# Mutations in a minibinder against N-formylglutamate amidohydrolase

The target sequence, from Mycobacterium shottsii N-formylglutamate amidohydrolase: MDTFIITCEHGGDRIPPPYRLLFRGKRPLLDSHRGYDPGSLIMVDALAGEFAAPPVASTVSRLFIDLNRSIGHPQLFSAVTRVLSDQIRAQIIEQQYRSYRIQVERLVTQAVARGHHVIHISSHS

The starting minibinder, 63 residues long: MDEEIAKRFERAGFTPEERDDSDDEFDPFPYENAPAIVYTVTLDKDGKLLINVTTVTKNKESQ

A model of the two together, with the target as the first chain:
């Protein structure tokens, strides 16, 4: 028995409001493929329908925090956010990273509890 | 790639093409104590779905 988990870590170019000044003048970078995966949210909705699995998606820019990296990975924070203090980066991890990843981890835990194999579809562009 | 899953990508409107290598710095969730197959799918500008498949097996968890 299989459980399908469909995720989209880079669905948009959003910067949380308290941090928007860090990205002043960087809208073109945020709107490029360096900032997010264009089209991936539309794809993830189509896949969620086909696999009958609710998607887990985020629209926070990968330039703010890359939700597809482990904590401690050298590219978890971009050059724009890497310069922030340790305290602020820890706050971003709690507010953005953990809230996103715990949703997926709950789905994995539920699937394992049912004795299912996990099939994870990680969606990008 | 599993043929049934490839057909499901096609039903969803995408043309799947399996790749042997992905240079994306993909670091998936730690699937601790869970067997998992990860399909990393990248939609290109032509609507083709580029697919990398990674397998996590019981042998690494229990042996």
């Amino acid at each position: 028995m299989d459980t399908f988990i469909i995720t989209c870590e880079h669905g948009g170019d959003r910067i949380p409001p308290p941090y928007r000044l860090l990205f002043r003048g960087k809208r073109p970078l945020l709107d490029s493929h360096r900032g997010y995966d264009p089209g991936s949210l539309i794809m993830v909705d189509a896949l969620a329908g086909e696999f009958a699995a609710p998607p887990v998606a985020s629209t926070v820019s990968r330039l703010f925090i890359d939700l597809n990296r482990s904590i401690g990975h050298p590219q978890l924070f971009s050059a724009v956010t890497r310069v922030l203090s340790d305290q602020i980066r820890a706050q971003i991890i709690e507010q953005q990273y953990r809230s996103y990843r715990i949703q997926v981890e709950r789905l994995v835990t539920q699937a394992v509890a049912r004795g299912h194999h996990v099939i994870h579809i990680s969606s990008h562009s | 790639m599993d043929e049934e899953i490839a057909k499901r990508f096609e039903r969803a409107g995408f043309t799947p093409e399996e790749r042997d290598d992905s240079d994306d710095e993909f670091d998936p969730f730690p699937y601790e104590n869970a067997p998992a197959i990860v399909y990393t799918v990248t939609l290109d500008k032509d609507g083709k779905l580029l697919i990398n498949v990674t397998t996590v097996t019981k042998n690494k968890e229990s042996q």

The site has three parts. A target strand from Val118 to His124 pairs with the binder's second strand through backbone hydrogen bonds. A target helix bearing Met43, Leu47, Glu50 and Phe51 meets the binder's first helix and the adjoining Phe14. A long, acidic binder loop runs past the target loop around Arg69 and the helix bearing Arg101 and Val104.

All structures and outcomes here are model predictions rather than experimental findings. Each round mutates the best design so far, called the incumbent, and is judged against it.

Round 1. Glu25 to Gln, in the long binder loop, is expected to help. The glutamate forms a salt bridge with target Arg69, whereas the neutral glutamine makes a backbone hydrogen bond to target Asn68. Nearby, binder Asp23 gains a backbone hydrogen bond to target Arg69, and Asp24 gains them to Asn68 and His124. The rearranged loop appears to more than repay the lost charge pair, and this design becomes the incumbent.

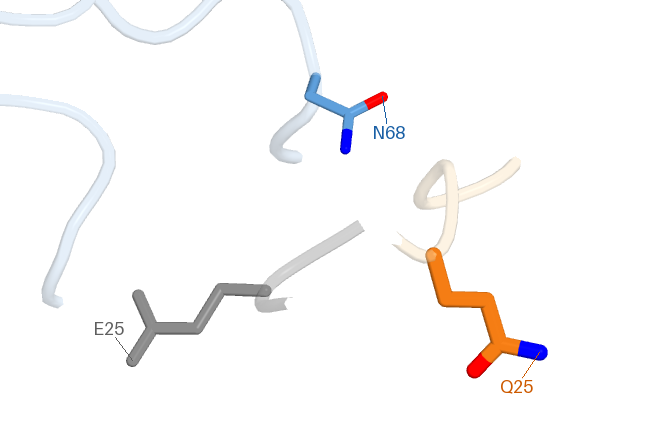
Glu25 to Gln beside target Asn68, with the old side chain in gray, the new one in orange and the target in blue. Here and below, any dashes link polar atoms that lie close in one sampled model; the text follows the consensus of the predictions, so the two can differ.

Round 2. With Phe26 to Glu and Tyr31 to Phe, both in the long loop, the modelled interface improves. Beforehand, Phe26 lies against target Glu9, Asn68, Arg101, His120 and Ser122, and Tyr31 rests on Val108. Afterward, Phe31 covers much of the surface that Phe26 vacates, touching Glu9, Tyr100, Arg101, Val104 and His120, while Glu26 forms a salt bridge with target Arg69. Binder Asp27 gains a hydrogen bond to target His73 and Phe29 pairs its backbone with that of Asn68, although the new bonds from Asp23 and Asp24 disappear. A ring without a hydroxyl may be easier to bury here, but neither mutation can be credited alone. Both are carried forward with Gln25.

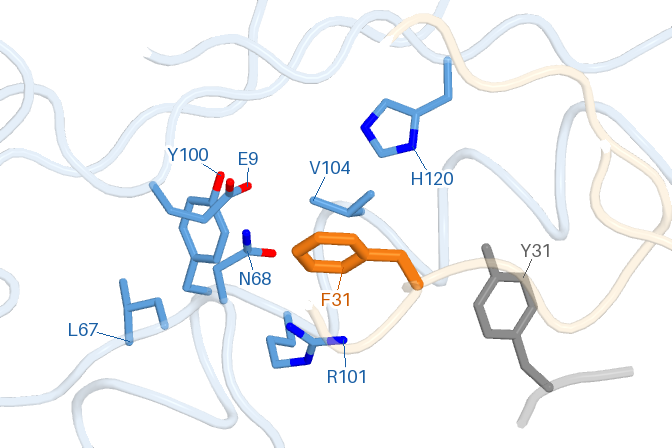
Tyr31 to Phe among target Glu9, Tyr100, Arg101, Val104 and His120.

Round 3. Ile37 to Thr, in the binder's second strand, is disfavored by the calculation. Threonine keeps the backbone pairing with target Val118 and His120 and adds a hydrogen bond to His117. Farther away, binder Asp27 leaves target His73 and Phe29 loses its backbone bond to Asn68. The added polar contact seemingly fails to offset the shifted loop or the loss of a hydrophobic side chain.

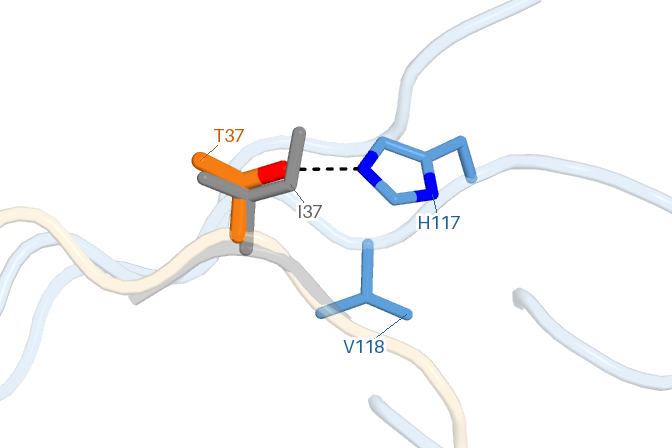
Ile37 to Thr beside target His117 and Val118.

Round 4. Computed binding goes down when Glu26 to Tyr accompanies Ile37 to Thr. Thr37 again bonds to target His117, but the uncharged Tyr26 only grazes Asn68 and Arg69, so the salt bridge is gone. The hydrogen bond from binder Asp27 to target His73 also breaks. Since Thr37 is unfavorable alone, this round does not establish the tyrosine's share.

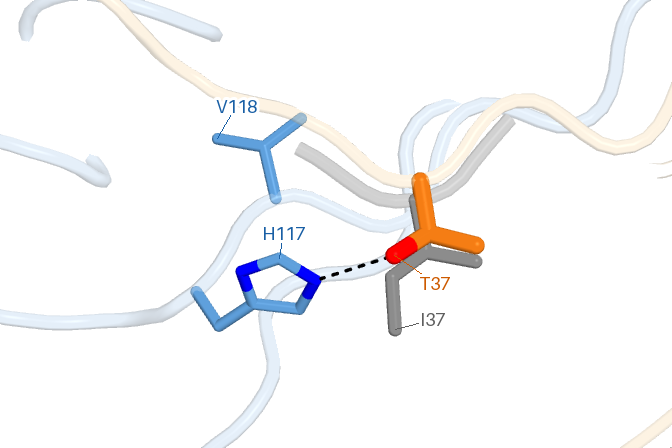
Ile37 to Thr in the double mutant, with target His117 and Val118.

Round 5. Glu26 to Tyr together with Thr42 to Val is expected to hurt. Tyr26 gives up the salt bridge to target Arg69 and settles against His124, and the loop loses its bonds from Asp27 to His73 and from Phe29 to Asn68. In the second strand, Val42 touches target Ser125 as threonine does, which makes the loop the likelier source of the decline.

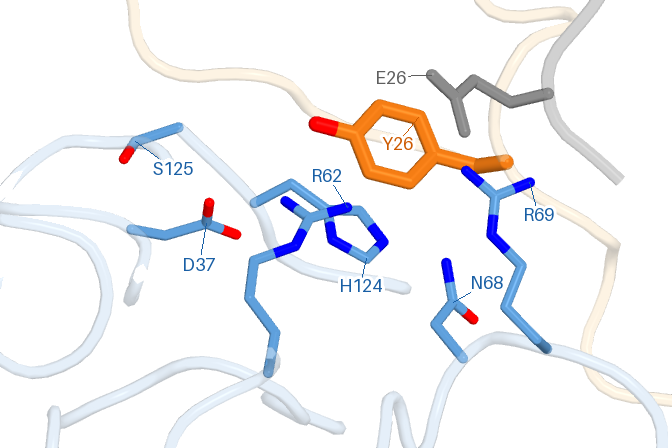
Glu26 to Tyr, with target Arg62, Asn68, Arg69 and His124 among the residues shown.

Round 6. The modelled interface deteriorates sharply with the loop mutations Pro28 to Val and Phe31 to Tyr. Pro28 only brushes target Asn68, and valine makes no lasting contact, though removing proline may loosen the loop. Tyr31 stays on target Arg101 and Val104 but exchanges Glu9, Tyr100 and His120 for Glu105, and the salt bridge from binder Glu26 is lost. The hydroxyl, the freer backbone or both could be responsible.

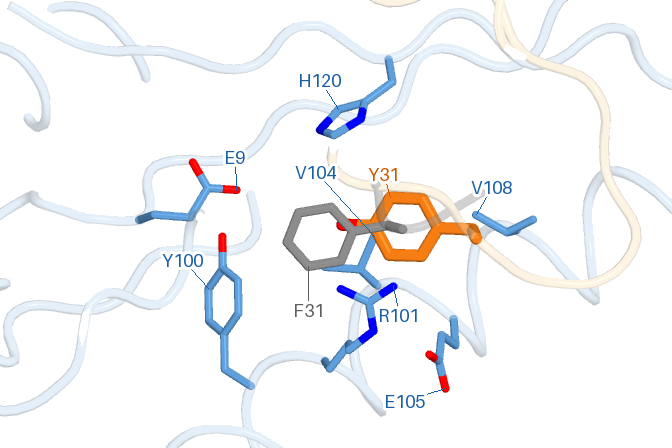
Phe31 to Tyr near target Tyr100, Arg101, Val104, Glu105 and His120.

Round 7. The calculation disfavors Phe29 to Ile combined with Thr42 to Val. In the incumbent's loop, Phe29 lies against target Arg69, Ser70 and Arg101, and its backbone bonds to Asn68 and Arg101. Isoleucine retains only a glancing contact with Arg101, while Val42 remains on Ser125. A flat ring probably fits among the arginine side chains better than a shorter, branched group does.

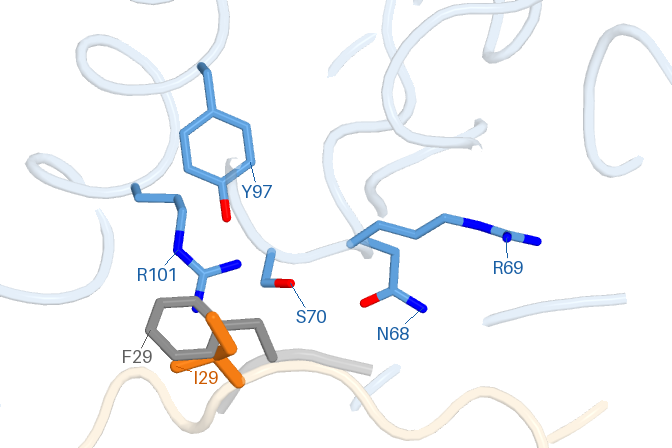
Phe29 to Ile amid target Asn68, Arg69, Ser70, Tyr97 and Arg101.

Round 8. Asp21 to Pro with Glu26 to Tyr lowers computed binding. Loop position 21 has no stable contact with the target in either form. Tyr26 rests on target Asn68 and His124 instead of pairing with Arg69, and binder Asp27 moves from His73 to Ser70. The missing salt bridge is a plausible cause, although proline could also constrain the loop unfavorably.

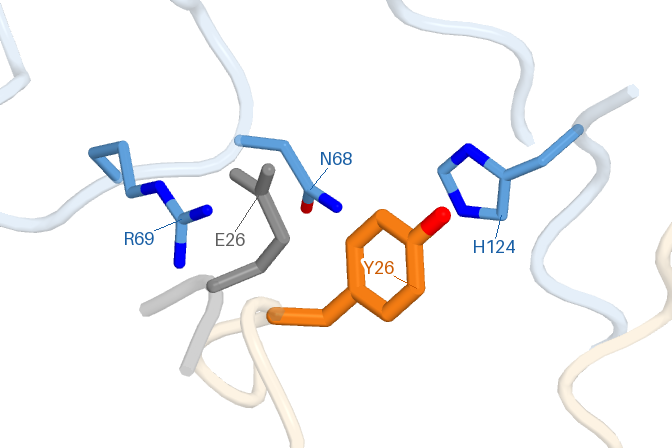
Glu26 to Tyr beside target Asn68, Arg69 and His124.

Round 9. Thr42 to Val alone leaves computed binding essentially unchanged. The two side chains are similar in shape, both suit a strand, and both touch target Ser125, so the hydroxyl appears dispensable. This suggests that the losses in rounds 5 and 7 come from the loop mutations. The incumbent keeps Thr42.

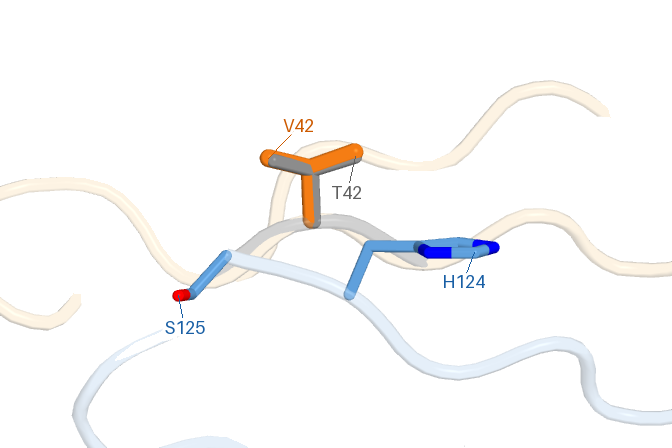
Thr42 to Val next to target His124 and Ser125.

Round 10. Ala12 to Leu, in the first helix, and Glu26 to Tyr are together expected to hurt greatly. Alanine touches only target Glu50, whereas leucine also reaches Ala46 and Leu47, and binder Phe14 loses contact with both. The larger side chain thus seems to displace a neighbor from surface that is already covered. Tyr26, meanwhile, forfeits the salt bridge and scarcely reaches target Asn68.

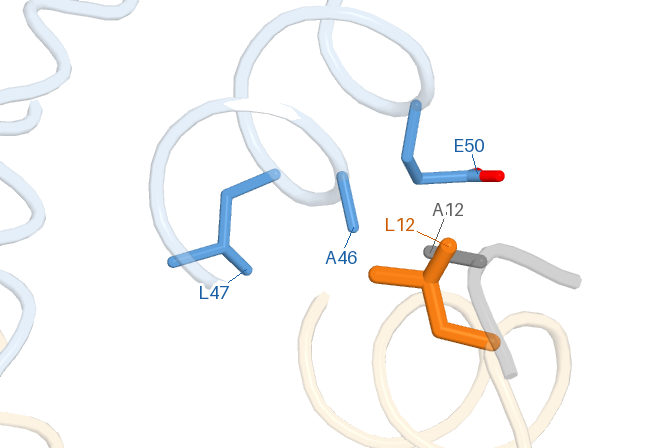
Ala12 to Leu facing target Ala46, Leu47 and Glu50.

Round 11. With Glu26 to Tyr as the sole mutation, the modelled interface deteriorates. A faint contact with target Asn68 replaces the salt bridge to Arg69, binder Asp27 lets go of His73, and Phe29 loses its backbone pairing with Asn68. Glutamate may therefore serve both as a charge partner and as an anchor for the neighboring loop residues.

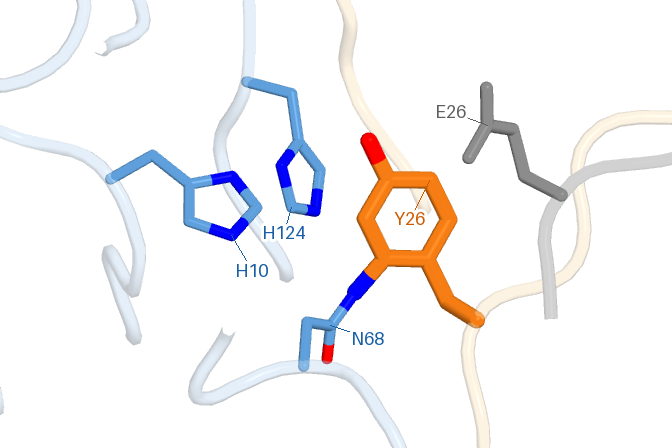
Glu26 to Tyr with target His10, Asn68 and His124.

Round 12. Phe29 to Gly paired with Leu43 to Phe is strongly disfavored by the calculation. The binder can no longer be placed reliably, so there are no new contacts to interpret. Glycine removes the ring that lies on target Arg69, Ser70 and Arg101 and makes the loop more flexible. In the second strand, phenylalanine may be too bulky where Leu43 meets target Gly39, Met43 and Ser125. The two effects cannot be separated.

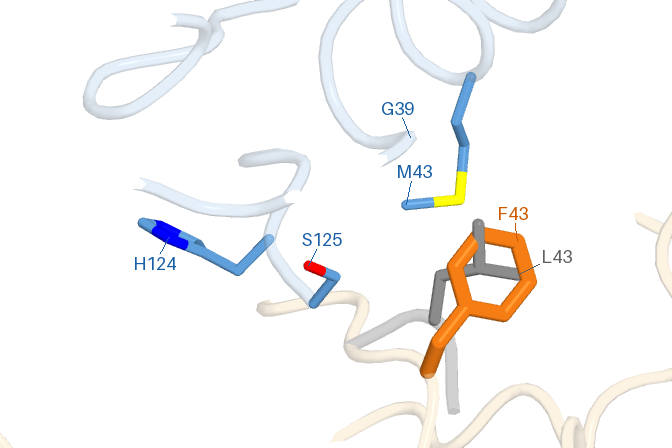
Leu43 to Phe near target Gly39, Met43, His124 and Ser125.

Round 13. Computed binding falls steeply with Tyr39 to Glu. Tyr39 sits midway along the paired strand, covering target Ile119 and Ile121 while its backbone bonds to His120 and Ser122. The mutant yields no trustworthy bound arrangement. A likely explanation is that a carboxylate is costly to bury against isoleucines and cannot replace the ring's nonpolar surface.

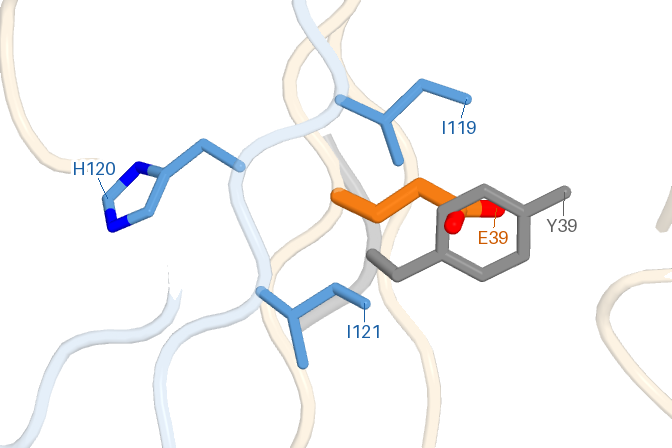
Tyr39 to Glu alongside target Ile119, His120 and Ile121.

Round 14. Glu26 to Arg, a charge reversal in the loop, is expected to hurt. Arg26 makes only marginal contact with target Arg69, which presumably now repels it. Binder Phe29 also loses its contact with Arg69 and its backbone bond to Asn68, and Pro30 loses a backbone bond to Arg101. Both tyrosine and arginine fall short of glutamate, consistent with a preference for negative charge here.

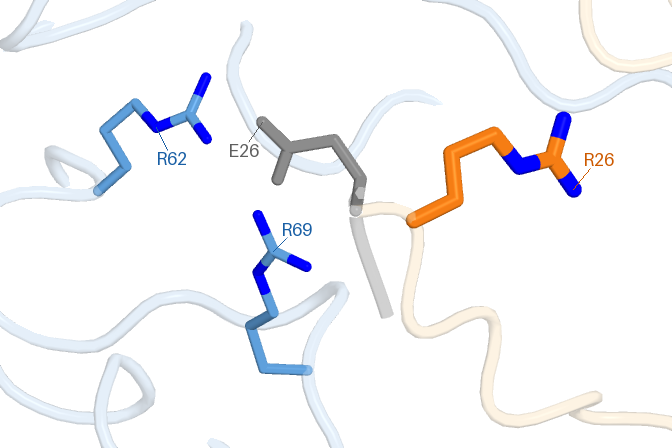
Glu26 to Arg near target Arg62 and Arg69.

Round 15. Under Arg8 to Leu and Phe29 to Asn, the modelled interface deteriorates markedly. In the first helix, Arg8 forms a salt bridge with target Glu50 and a hydrogen bond to its backbone, while leucine keeps only the contact with Phe51. The small, polar Asn29 just skims target Asn68 and Arg101, and binder Phe31 withdraws from Glu9 and Tyr100. Disruption of two separate regions may explain the size of the decline.

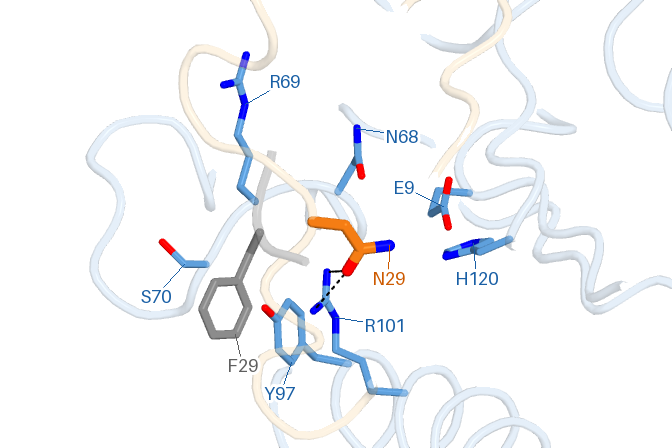
Phe29 to Asn among target Asn68, Arg69, Ser70 and Arg101.

Round 16. Arg11 to Gly with Phe31 to Tyr sends computed binding far down. Glycine abolishes the salt bridge from Arg11 to target Glu50 and may destabilize the binder's first helix. Tyr31 touches target Val108 and hydrogen bonds to His120, as in the starting design, but gives up Glu9, Tyr100, Arg101 and Val104. As in round 6, the hydroxyl seems to move the ring from its seat, though its cost is not isolated.

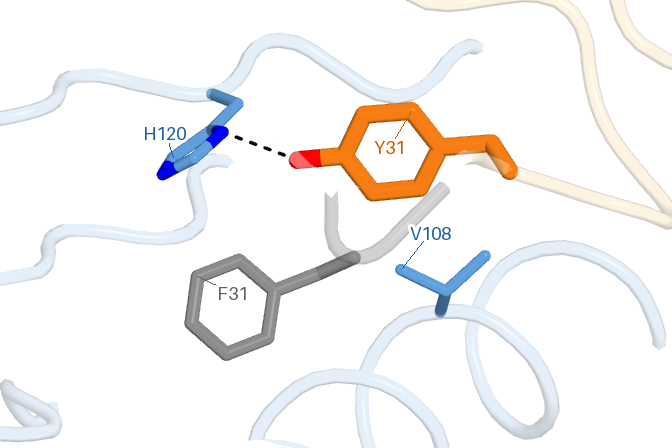
Phe31 to Tyr beside target Val108 and His120.

The best design is the incumbent from round 2, which carries Glu25 to Gln, Phe26 to Glu and Tyr31 to Phe. The calculation strongly favors it over the start and predicts its interface with confidence.

Its sequence is: MDEEIAKRFERAGFTPEERDDSDDQEDPFPFENAPAIVYTVTLDKDGKLLINVTTVTKNKESQ

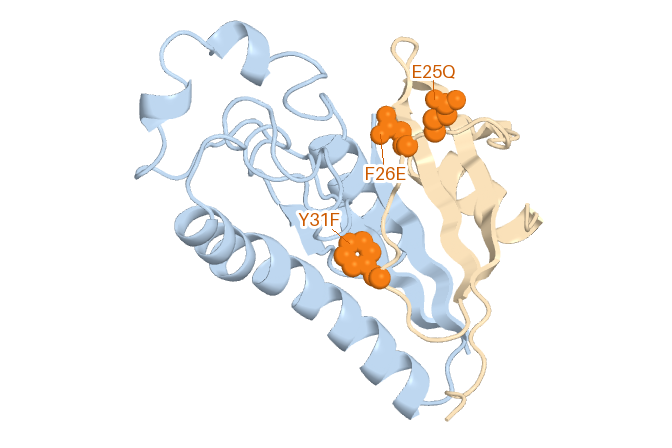
The final complex, with the target in pale blue, the binder in pale orange and the mutated side chains as orange spheres.

Against this target, the predictions favor a binder strand that pairs with Val118 to His124 and carries largely nonpolar side chains: Ile37, Tyr39, Val41 and Leu43, with either threonine or valine at position 42. Along the target helix, the favored design sets Arg8 and Arg11 against Glu50 and Phe9 and Phe14 on the hydrophobic face around Leu47, with a small Ala12 leaving room for Phe14. In the loop, the predictions favor glutamine over glutamate at 25, glutamate at 26 facing target Arg69, and phenylalanines at 29 and 31 around target Arg101.

Single mutations argue against glutamate at binder position 39, threonine at 37, and tyrosine or arginine at 26. Paired mutations suggest, less firmly, avoiding a bulkier residue at 12, tyrosine at 31, and removal of the helix arginines or the ring at 29. An added contact is not enough in itself, since the predictions often disfavor designs that gain one while loosening the loop's hold on target Asn68, Arg69 and His73.